# Reading a nanobody interface on a Neisseriaceae HMA domain

The surface our nanobody covers is a face of β-strands, together with an adjoining helix, on an HMA domain-containing protein from Neisseriaceae. It mixes exposed hydrophobic side chains with polar and charged ones.

Target sequence: MAQTRLTASGVSSQADVDKIVTAGEAVAGARFVNVKLDDGTVVVTHSDDFNVEDFKTALKAAGYPAV

Starting nanobody: QVQLQESGGGLVQAGGSLRLSCAASGNIFGIVRSGWYRQAPGKERELVAGISSGGSTNYADSVKGRFTISRDNAKNTVYLQMNSLKPEDTAVYYCAVLDELDPDIGLFRDYWGQGTQVTVSS

Structure prediction before any mutation:
Amino acid sequence: MAQTRLTASGVSSQADVDKIVTAGEAVAGARFVNVKLDDGTVVVTHSDDFNVEDFKTALKAAGYPAV
Amino acid sequence: QVQLQESGGGLVQAGGSLRLSCAASGNIFGIVRSGWYRQAPGKERELVAGISSGGSTNYADSVKGRFTISRDNAKNTVYLQMNSLKPEDTAVYYCAVLDELDPDIGLFRDYWGQGTQVTVSS
């Protein structure tokens, strides 16, 4: 198990957090997605076959670009 | 270390109900999220329901209105109430928790149960 840390744009409410979790946890290899509302920090726990660029793409498509 | 003990699975007819339980024990620092996931044969694991430490819940569209996630913080236990079950709900259901070991550096550990079989017959 590994974890990756990103910062997402546009996180201002719990609804934003819920959307990020739903989109992020659908990415292959992703296990848990946690989002801190106050600063937009996103942590994803994942397997070795996880692709961080696919994860970033999924979040961007949901409206929350992450770096 | 955290151990998860799942219970409540089984065989049920369509339209029936089941309640899954997941008790967490061991060295818990601070569970920030708990969830139920499922995996049917030949399919990828999918989120069914999640609940945050603040009480916010989220559900897969396919179960919305039928399943309810809840928790009992005194028992460190998470529940999934499954009503109006359909054959397509047949899967192995896993509980999982995300524990925040160190908030200063953002260190987390996920823990997963062994899974419990839910079979819905038509």
């Amino acid at each position: 198990m590994a974890q990756t840390r990103l910062t997402a744009s546009g996180v201002s409410s719990q609804a934003d957090v819920d959307k990020i979790v739903t989109a992020g946890e659908a990415v292959a290899g992703a296990r848990f997605v946690n989002v801190k509302l106050d600063d937009g920090t996103v942590v994803v726990t994942h397997s070795d076959d996880f692709n961080v660029e696919d994860f970033k793409t999924a979040l961007k498509a949901a409206g929350y670009p992450a770096v | 270390q955290v151990q998860l003990q799942e219970s409540g699975g089984g065989l049920v007819q369509a339209g029936g109900s089941l309640r899954l339980s997941c008790a967490a024990s061991g060295n818990i620092f601070g569970i920030v999220r708990s969830g139920w996931y499922r995996q049917a044969p030949g399919k990828e694991r999918e989120l069914v329901a999640g609940i945050s430490s603040g009480g916010s819940t989220n559900y897969a569209d396919s179960v919305k209105g039928r399943f309810t996630i809840s928790r009992d913080n005194a028992k460190n236990t998470v529940y999934l109430q499954m009503n109006s079950l359909k054959p397509e709900d047949t899967a192995v259901y896993y509980c999982a928790v995300l524990d925040e070991l160190d908030p200063d550096i953002g260190l987390f550990r996920d823990y997963w149960g062994q899974g419990t079989q839910v079979t819905v017959s038509s």

No experiment stands behind what follows: every structure and every effect on binding is predicted. Numbering runs sequentially along each chain, with no antibody scheme. Each round makes its replacements in the nanobody on the incumbent, the best design so far.

## Round 1

Q: Binder Gly106, in CDR3, makes a backbone hydrogen bond to target Gln3. Is predicted binding impaired by G106H?

A: No, it's preserved, and the incumbent stays. Histidine keeps the bond and packs against target Arg5, Lys36 and Thr41. There seems to be room for a ring, though these contacts bring no clear benefit.

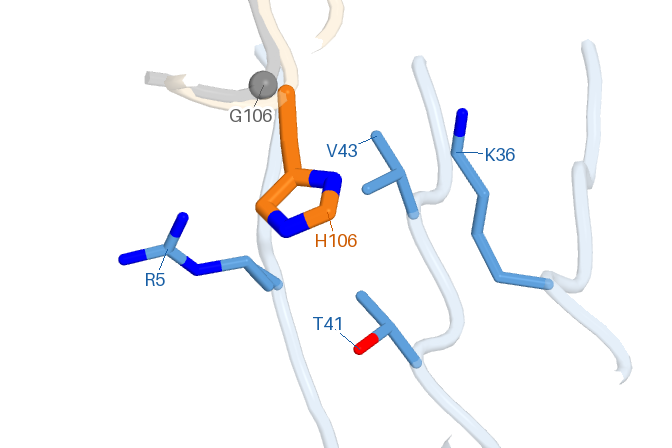
G106H near target Arg5, Lys36 and Thr41, with the old side chain gray, the new one orange and target residues blue. In every panel, a dashed line is a polar contact in that particular model; the description keeps to bonds found in a majority of the models.

## Round 2

Q: Binder Arg33, in CDR1, forms a salt bridge with target Glu25 and rests against target Phe32. Would R33V be a gain or a loss?

A: A large predicted loss, with no reliable placement on the target. Valine probably lacks both the reach and the charge to engage the helix glutamate.

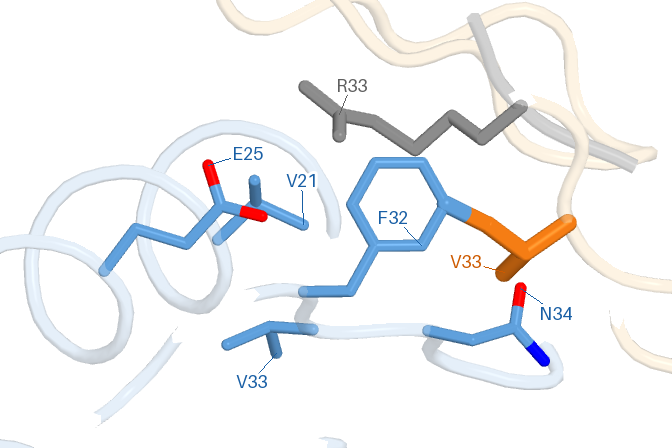
R33V beside target Glu25 and Phe32.

## Round 3

Q: Binder Ser56, in CDR2, hydrogen-bonds to target Gln14. Binder Gly106 and Phe108 bond to target Gln3 through the backbone, and Phe108 packs against target Gln3 and Val43. How's binding affected by S56N+G106W+F108Q?

A: Negatively, the prediction says, and the docking becomes uncertain. Losing the ring at 108 may matter, but the three effects cannot be separated.

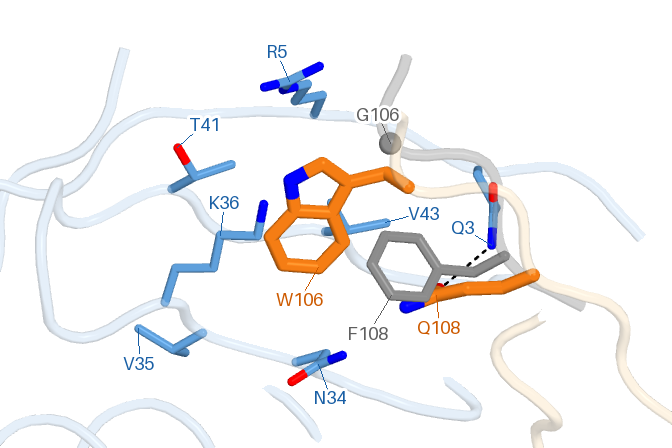
G106W and F108Q near target Gln3, Arg5 and Val43.

## Round 4

Q: What happens if we go with R33K+G106P, at the binder residues contacting target Glu25 and Gln3?

A: Predicted binding gets weaker, without a dependable pose. Lysine keeps the charge but lacks arginine's flat, forked tip, while proline restricts the backbone and has no amide hydrogen. Either could be responsible.

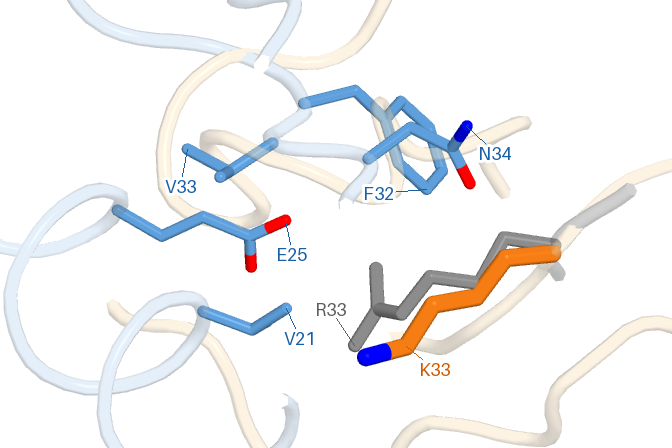
R33K, overlaid on the earlier pose, near target Glu25 and Phe32.

## Round 5

Q: Take the binder's salt bridge to target Glu25 and both its backbone links to target Gln3. Is binding impaired by R33I+G106V+F108Y?

A: Yes, severely in the model, which finds no convincing arrangement. Isoleucine cannot form the salt bridge, echoing round 2, so we learn little about the other replacements.

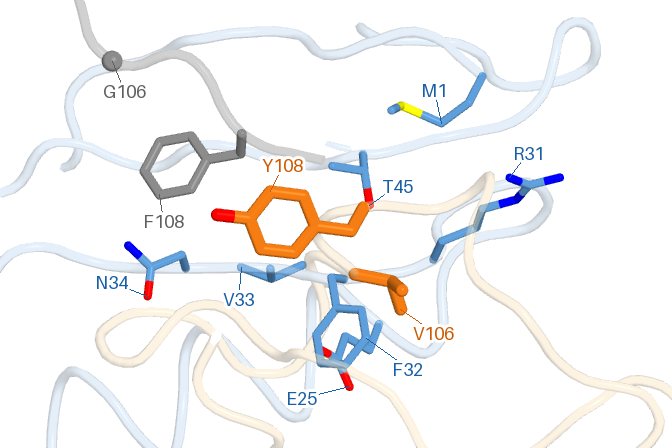
F108Y and G106V, overlaid on the earlier pose, with target Arg31, Phe32 and Asn34.

## Round 6

Q: Binder Gly35, in CDR1, grazes target Phe32; Leu98, in CDR3, packs against target Phe32 and Asn34; and Gly106 bonds to target Gln3. Would G35D+L98M+G106P be a gain or a loss?

A: A large computed loss, leaving the pose unresolved. A charge crowded beside the target's ring is one plausible cause among three.

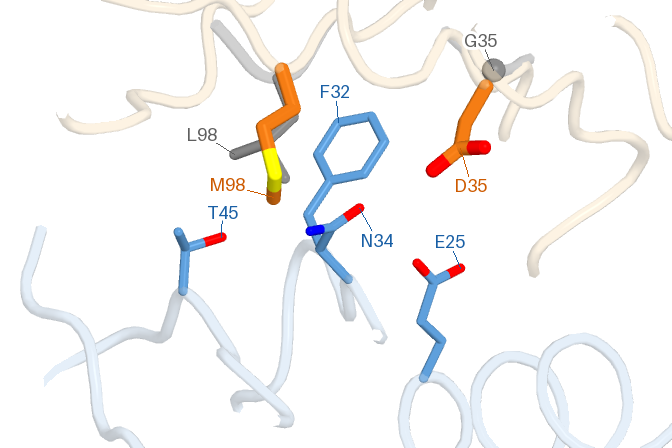
L98M and G35D, overlaid on the earlier pose, near target Phe32 and Asn34.

## Round 7

Q: Binder Phe108 lies against target Gln3 and Val43. How's binding affected by F108S?

A: Very negatively, with no trustworthy complex predicted. Serine could still make the backbone bond, so the missing aromatic packing is the likely cause.

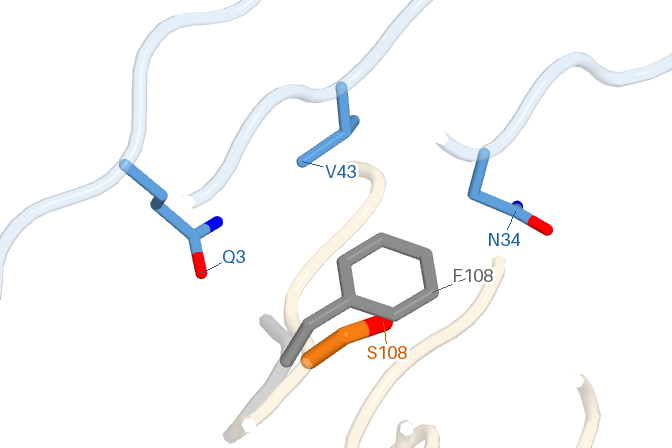
F108S, overlaid on the earlier pose, near target Gln3, Asn34 and Val43.

## Round 8

Q: Binder Arg33 touches both target Glu25 and Phe32. What happens with R33Y?

A: Predicted binding gets much weaker, and no pose is credible. Tyrosine offers bulk and a hydrogen-bond donor, but apparently these cannot substitute for arginine's charge and shape.

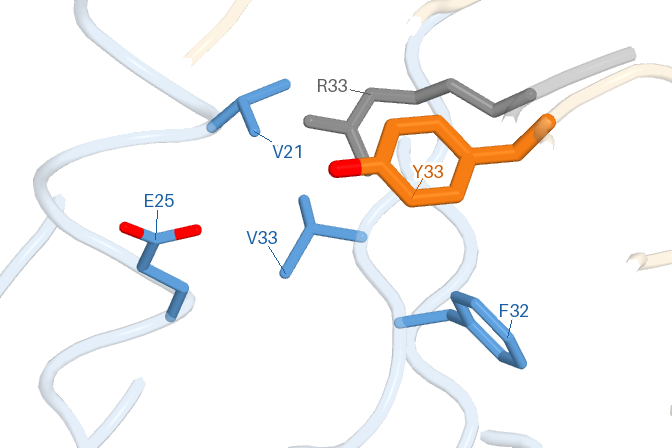
R33Y beside target Glu25 and Phe32.

## Round 9

Q: Binder Ser34, in CDR1, has no lasting target contact, and Ile105, in CDR3, only brushes target Arg5. Is binding impaired by S34R+I105A?

A: Yes, the predicted damage is large and the placement unclear. Target contacts don't explain it; the nanobody's own shape may be disturbed.

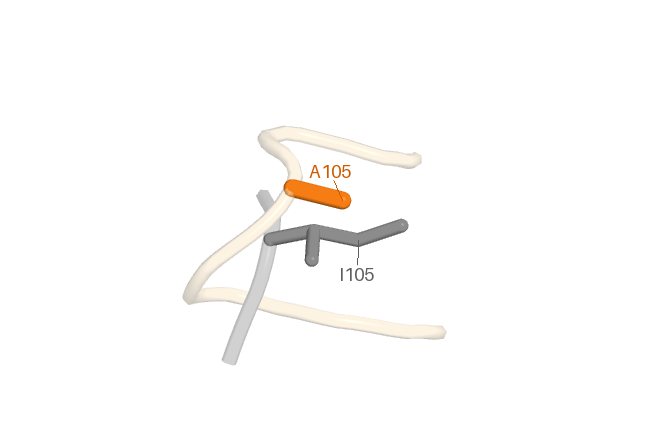
I105A, with no target residue near enough to draw.

## Round 10

Q: Binder Phe29, in CDR1, makes no steady contact; Asn58, in CDR2, skims target Val21; and Phe108 packs against target Gln3 and Val43. Would F29S+N58L+F108Y be a gain or a loss?

A: A predicted gain, and this becomes the incumbent. Leu58 packs against target Asp18 and Val21 on the helix. Tyr108 keeps the backbone bond and the Val43 contact, adding a hydrogen bond to target Asn34. Ser29 stays out of contact. Better packing and the new hydroxyl may both help, but neither is isolated.

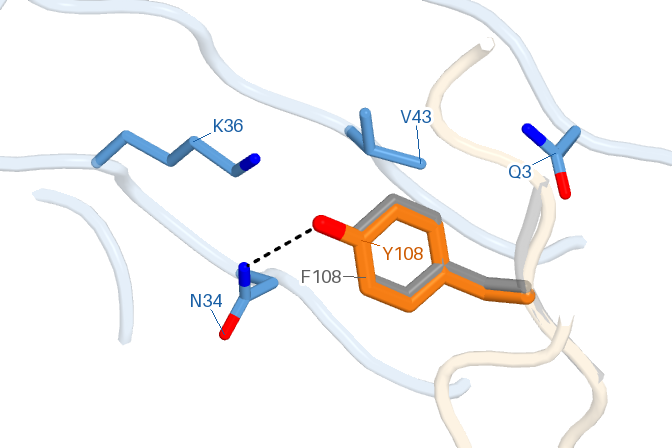
F108Y near target Gln3, Asn34 and Val43.

## Round 11

Q: Binder Val97, in CDR3, makes only glancing contact with target Phe32. How's binding affected by V97D?

A: Very negatively in the prediction, with no settled pose. So slight a contact hardly explains this; a charge may disrupt the base of the loop.

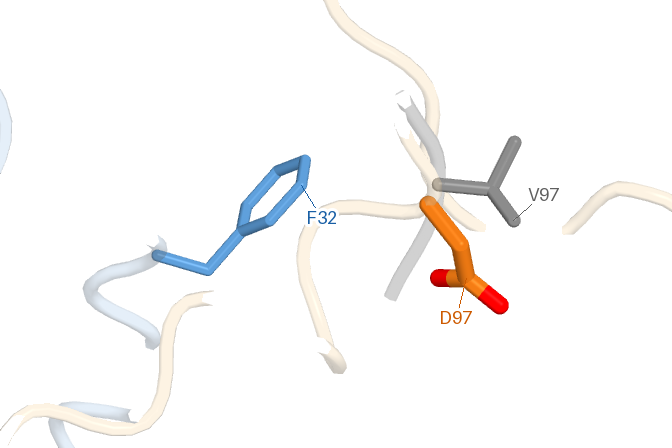
V97D, overlaid on the earlier pose, near target Phe32.

## Round 12

Q: Binder Arg33 pairs with target Glu25, and Tyr108 bonds to target Asn34. Binder Asp110, in CDR3, pairs with target Arg31 and hydrogen-bonds to target Thr45. What happens with R33Q+Y108F+D110G?

A: Modelled binding gets much weaker, and the docking is unreliable. Phenylalanine served at 108 in the starting design, so removing two salt bridges is the likelier cause.

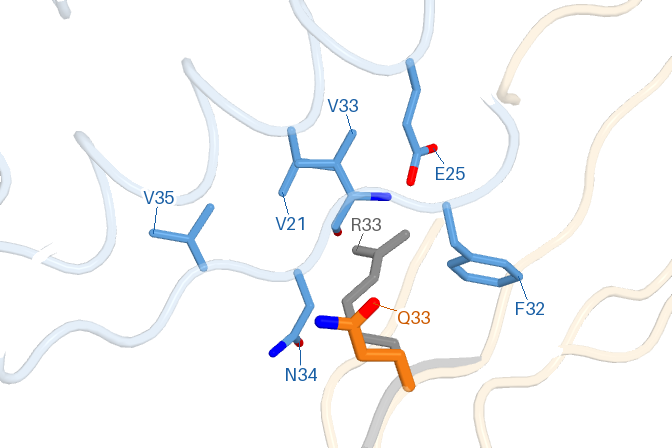
R33Q, overlaid on the earlier pose, near target Glu25, Phe32 and Val33.

## Round 13

Q: Binder Leu107, in CDR3, lightly touches target Gln3, while Asp110 engages target Arg31 and Thr45. Is binding impaired by L107F+D110G?

A: Yes, heavily, and the prediction yields no firm pose. Glycine gives up the carboxylate and may loosen the loop, though L107F could contribute too.

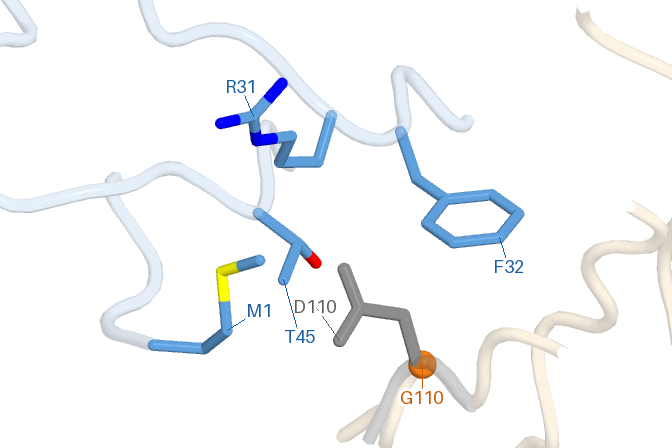
D110G near target Arg31, Phe32 and Thr45.

## Round 14

Q: Binder Ser56 bonds to target Gln14, and Gly106 to target Gln3. Would S56H+G106Y be a gain or a loss?

A: A computed gain, and we carry both forward. His56 packs against and hydrogen-bonds to target Gln14 and Asp18. Tyr106 keeps its backbone bond, covers target Arg5, Lys36 and Thr41, and hydrogen-bonds to target Asp39. Histidine made similar packing in round 1 without benefit, so the Asp39 bond or His56 may make the difference.

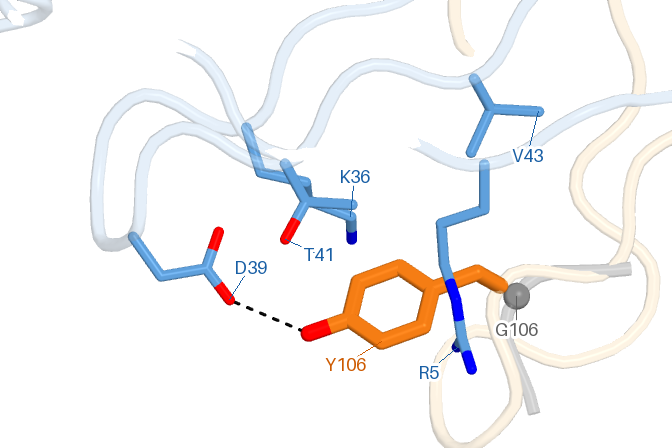
G106Y near target Arg5, Lys36, Asp39 and Thr41.

## Round 15

Q: Binder Leu98 sits against target Phe32 and Asn34, and Tyr106 contacts target Gln3, Arg5, Lys36, Asp39 and Thr41. How's binding affected by L98I+Y106K?

A: Very negatively, by prediction. Ile98 keeps leucine's partners. Lys106 packs against target Lys36, Thr41 and Val43 but loses the Gln3 and Asp39 bonds, and the bonds to target Asn34 and Thr45 also disappear. A positive charge probably suits this basic patch poorly, although isoleucine's branching may share the blame.

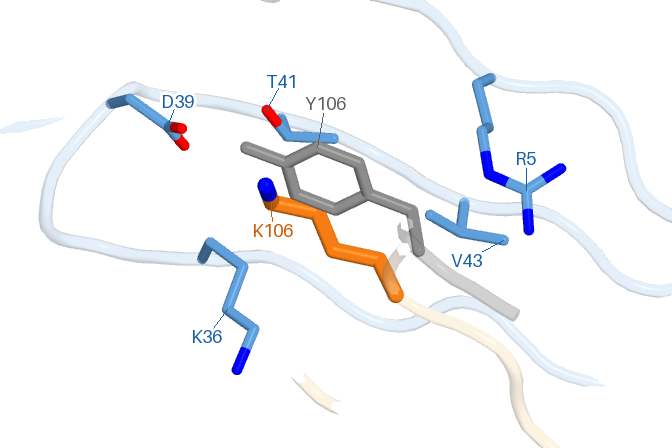
Y106K near target Arg5, Lys36 and Asp39.

## Round 16

Q: Binder Ile28, in CDR1, has no persistent target contact. What happens with I28T?

A: Predicted binding improves, giving a new incumbent. Threonine makes no steady contact either, so the interface offers no explanation; a polar residue may simply suit the loop.

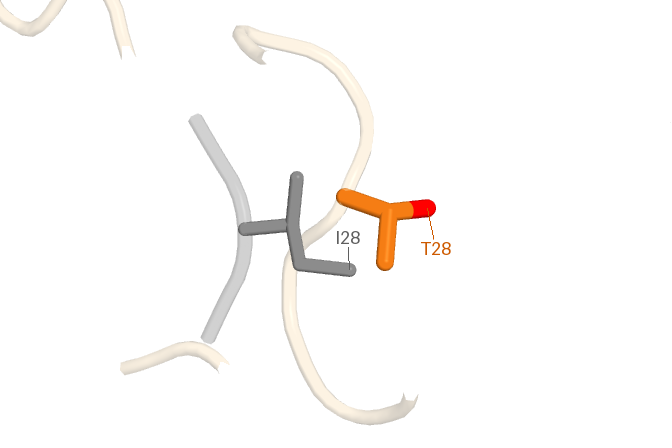
I28T, with no target residue near enough to draw.

## Round 17

Q: Binder Thr57, in CDR2, makes no steady contact; Glu100, in CDR3, pairs with target Lys36; and Tyr108 contacts target Gln3, Asn34 and Val43. Is binding impaired by T57V+E100Q+Y108I?

A: Yes, greatly in the model, and the nanobody shifts. Gln100 and Ile108 now touch target Phe32, Gln100 bonds to target Asn34, and Val57 remains out of contact. Losing both the salt bridge and the ring plausibly unseats CDR3.

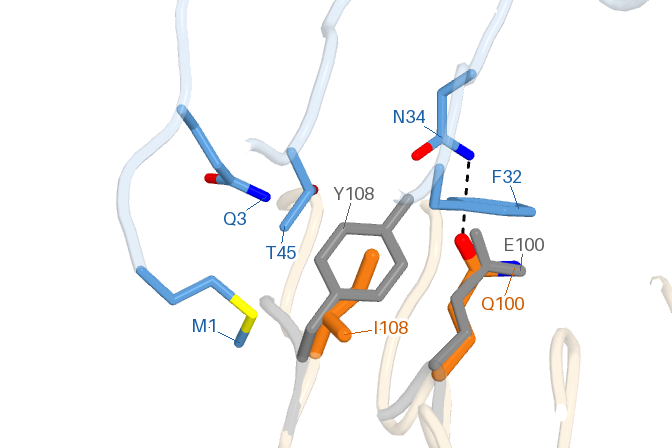
Y108I and E100Q, with the old binder overlaid on the new pose, near target Gln3, Phe32 and Asn34.

## Round 18

Q: Binder Asp110 contacts target Arg31, Phe32 and Thr45. Would D110E be a gain or a loss?

A: A large predicted loss. Glutamate keeps these partners and adds packing against target Met1 and Arg31, while binder Trp112 loses its contact with Arg31. The extra methylene may crowd this corner, though the contacts scarcely explain so large a drop.

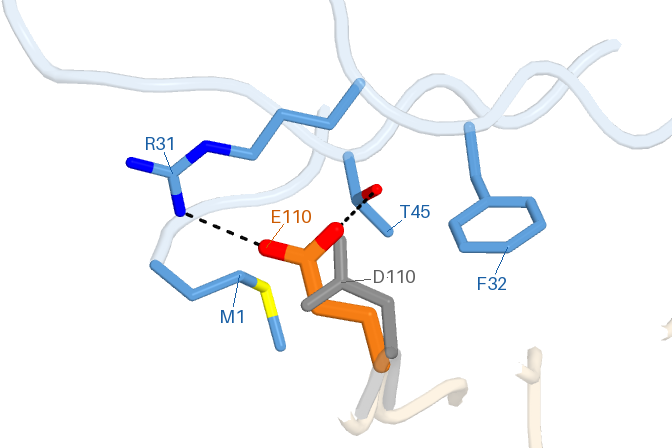
D110E near target Met1, Arg31, Phe32 and Thr45.

## What this target wants

The best design is the incumbent from round 16, carrying I28T+F29S+S56H+N58L+G106Y+F108Y. Its interface is modelled with confidence, and it is predicted to bind far better than the start.

Final nanobody: QVQLQESGGGLVQAGGSLRLSCAASGNTSGIVRSGWYRQAPGKERELVAGISSGGHTLYADSVKGRFTISRDNAKNTVYLQMNSLKPEDTAVYYCAVLDELDPDIYLYRDYWGQGTQVTVSS

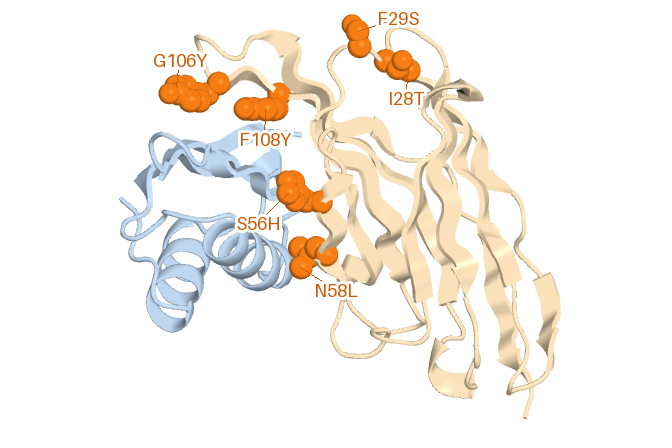
The final complex, with the target pale blue, the binder pale orange and side chains that differ from the start as orange spheres.

The predictions favor surrounding target Phe32 with binder Tyr37, Ala96, Leu98 and Trp112. Around that core they favor three salt bridges: binder Arg33 to target Glu25, Asp110 to target Arg31, and Glu100 to target Lys36. Arginine's charge and shape at 33 and aspartate's short reach at 110 both appear important.

On the strands, they favor tyrosines at binder positions 106 and 108, which bond through the backbone to target Gln3 and through their hydroxyls to target Asp39 and Asn34, respectively. On the helix, they favor binder Leu58 against target Val21 and His56 against target Gln14, although His56's hydrogen bonds do not persist in the final model. All four arrived in combinations, so their individual worth is uncertain.

They weigh against replacing binder Arg33 or Asp110, removing the ring at 108, or putting a charge at 97 and, less certainly, at 34, 35 or 106. Even a replacement that keeps its contacts can be costly.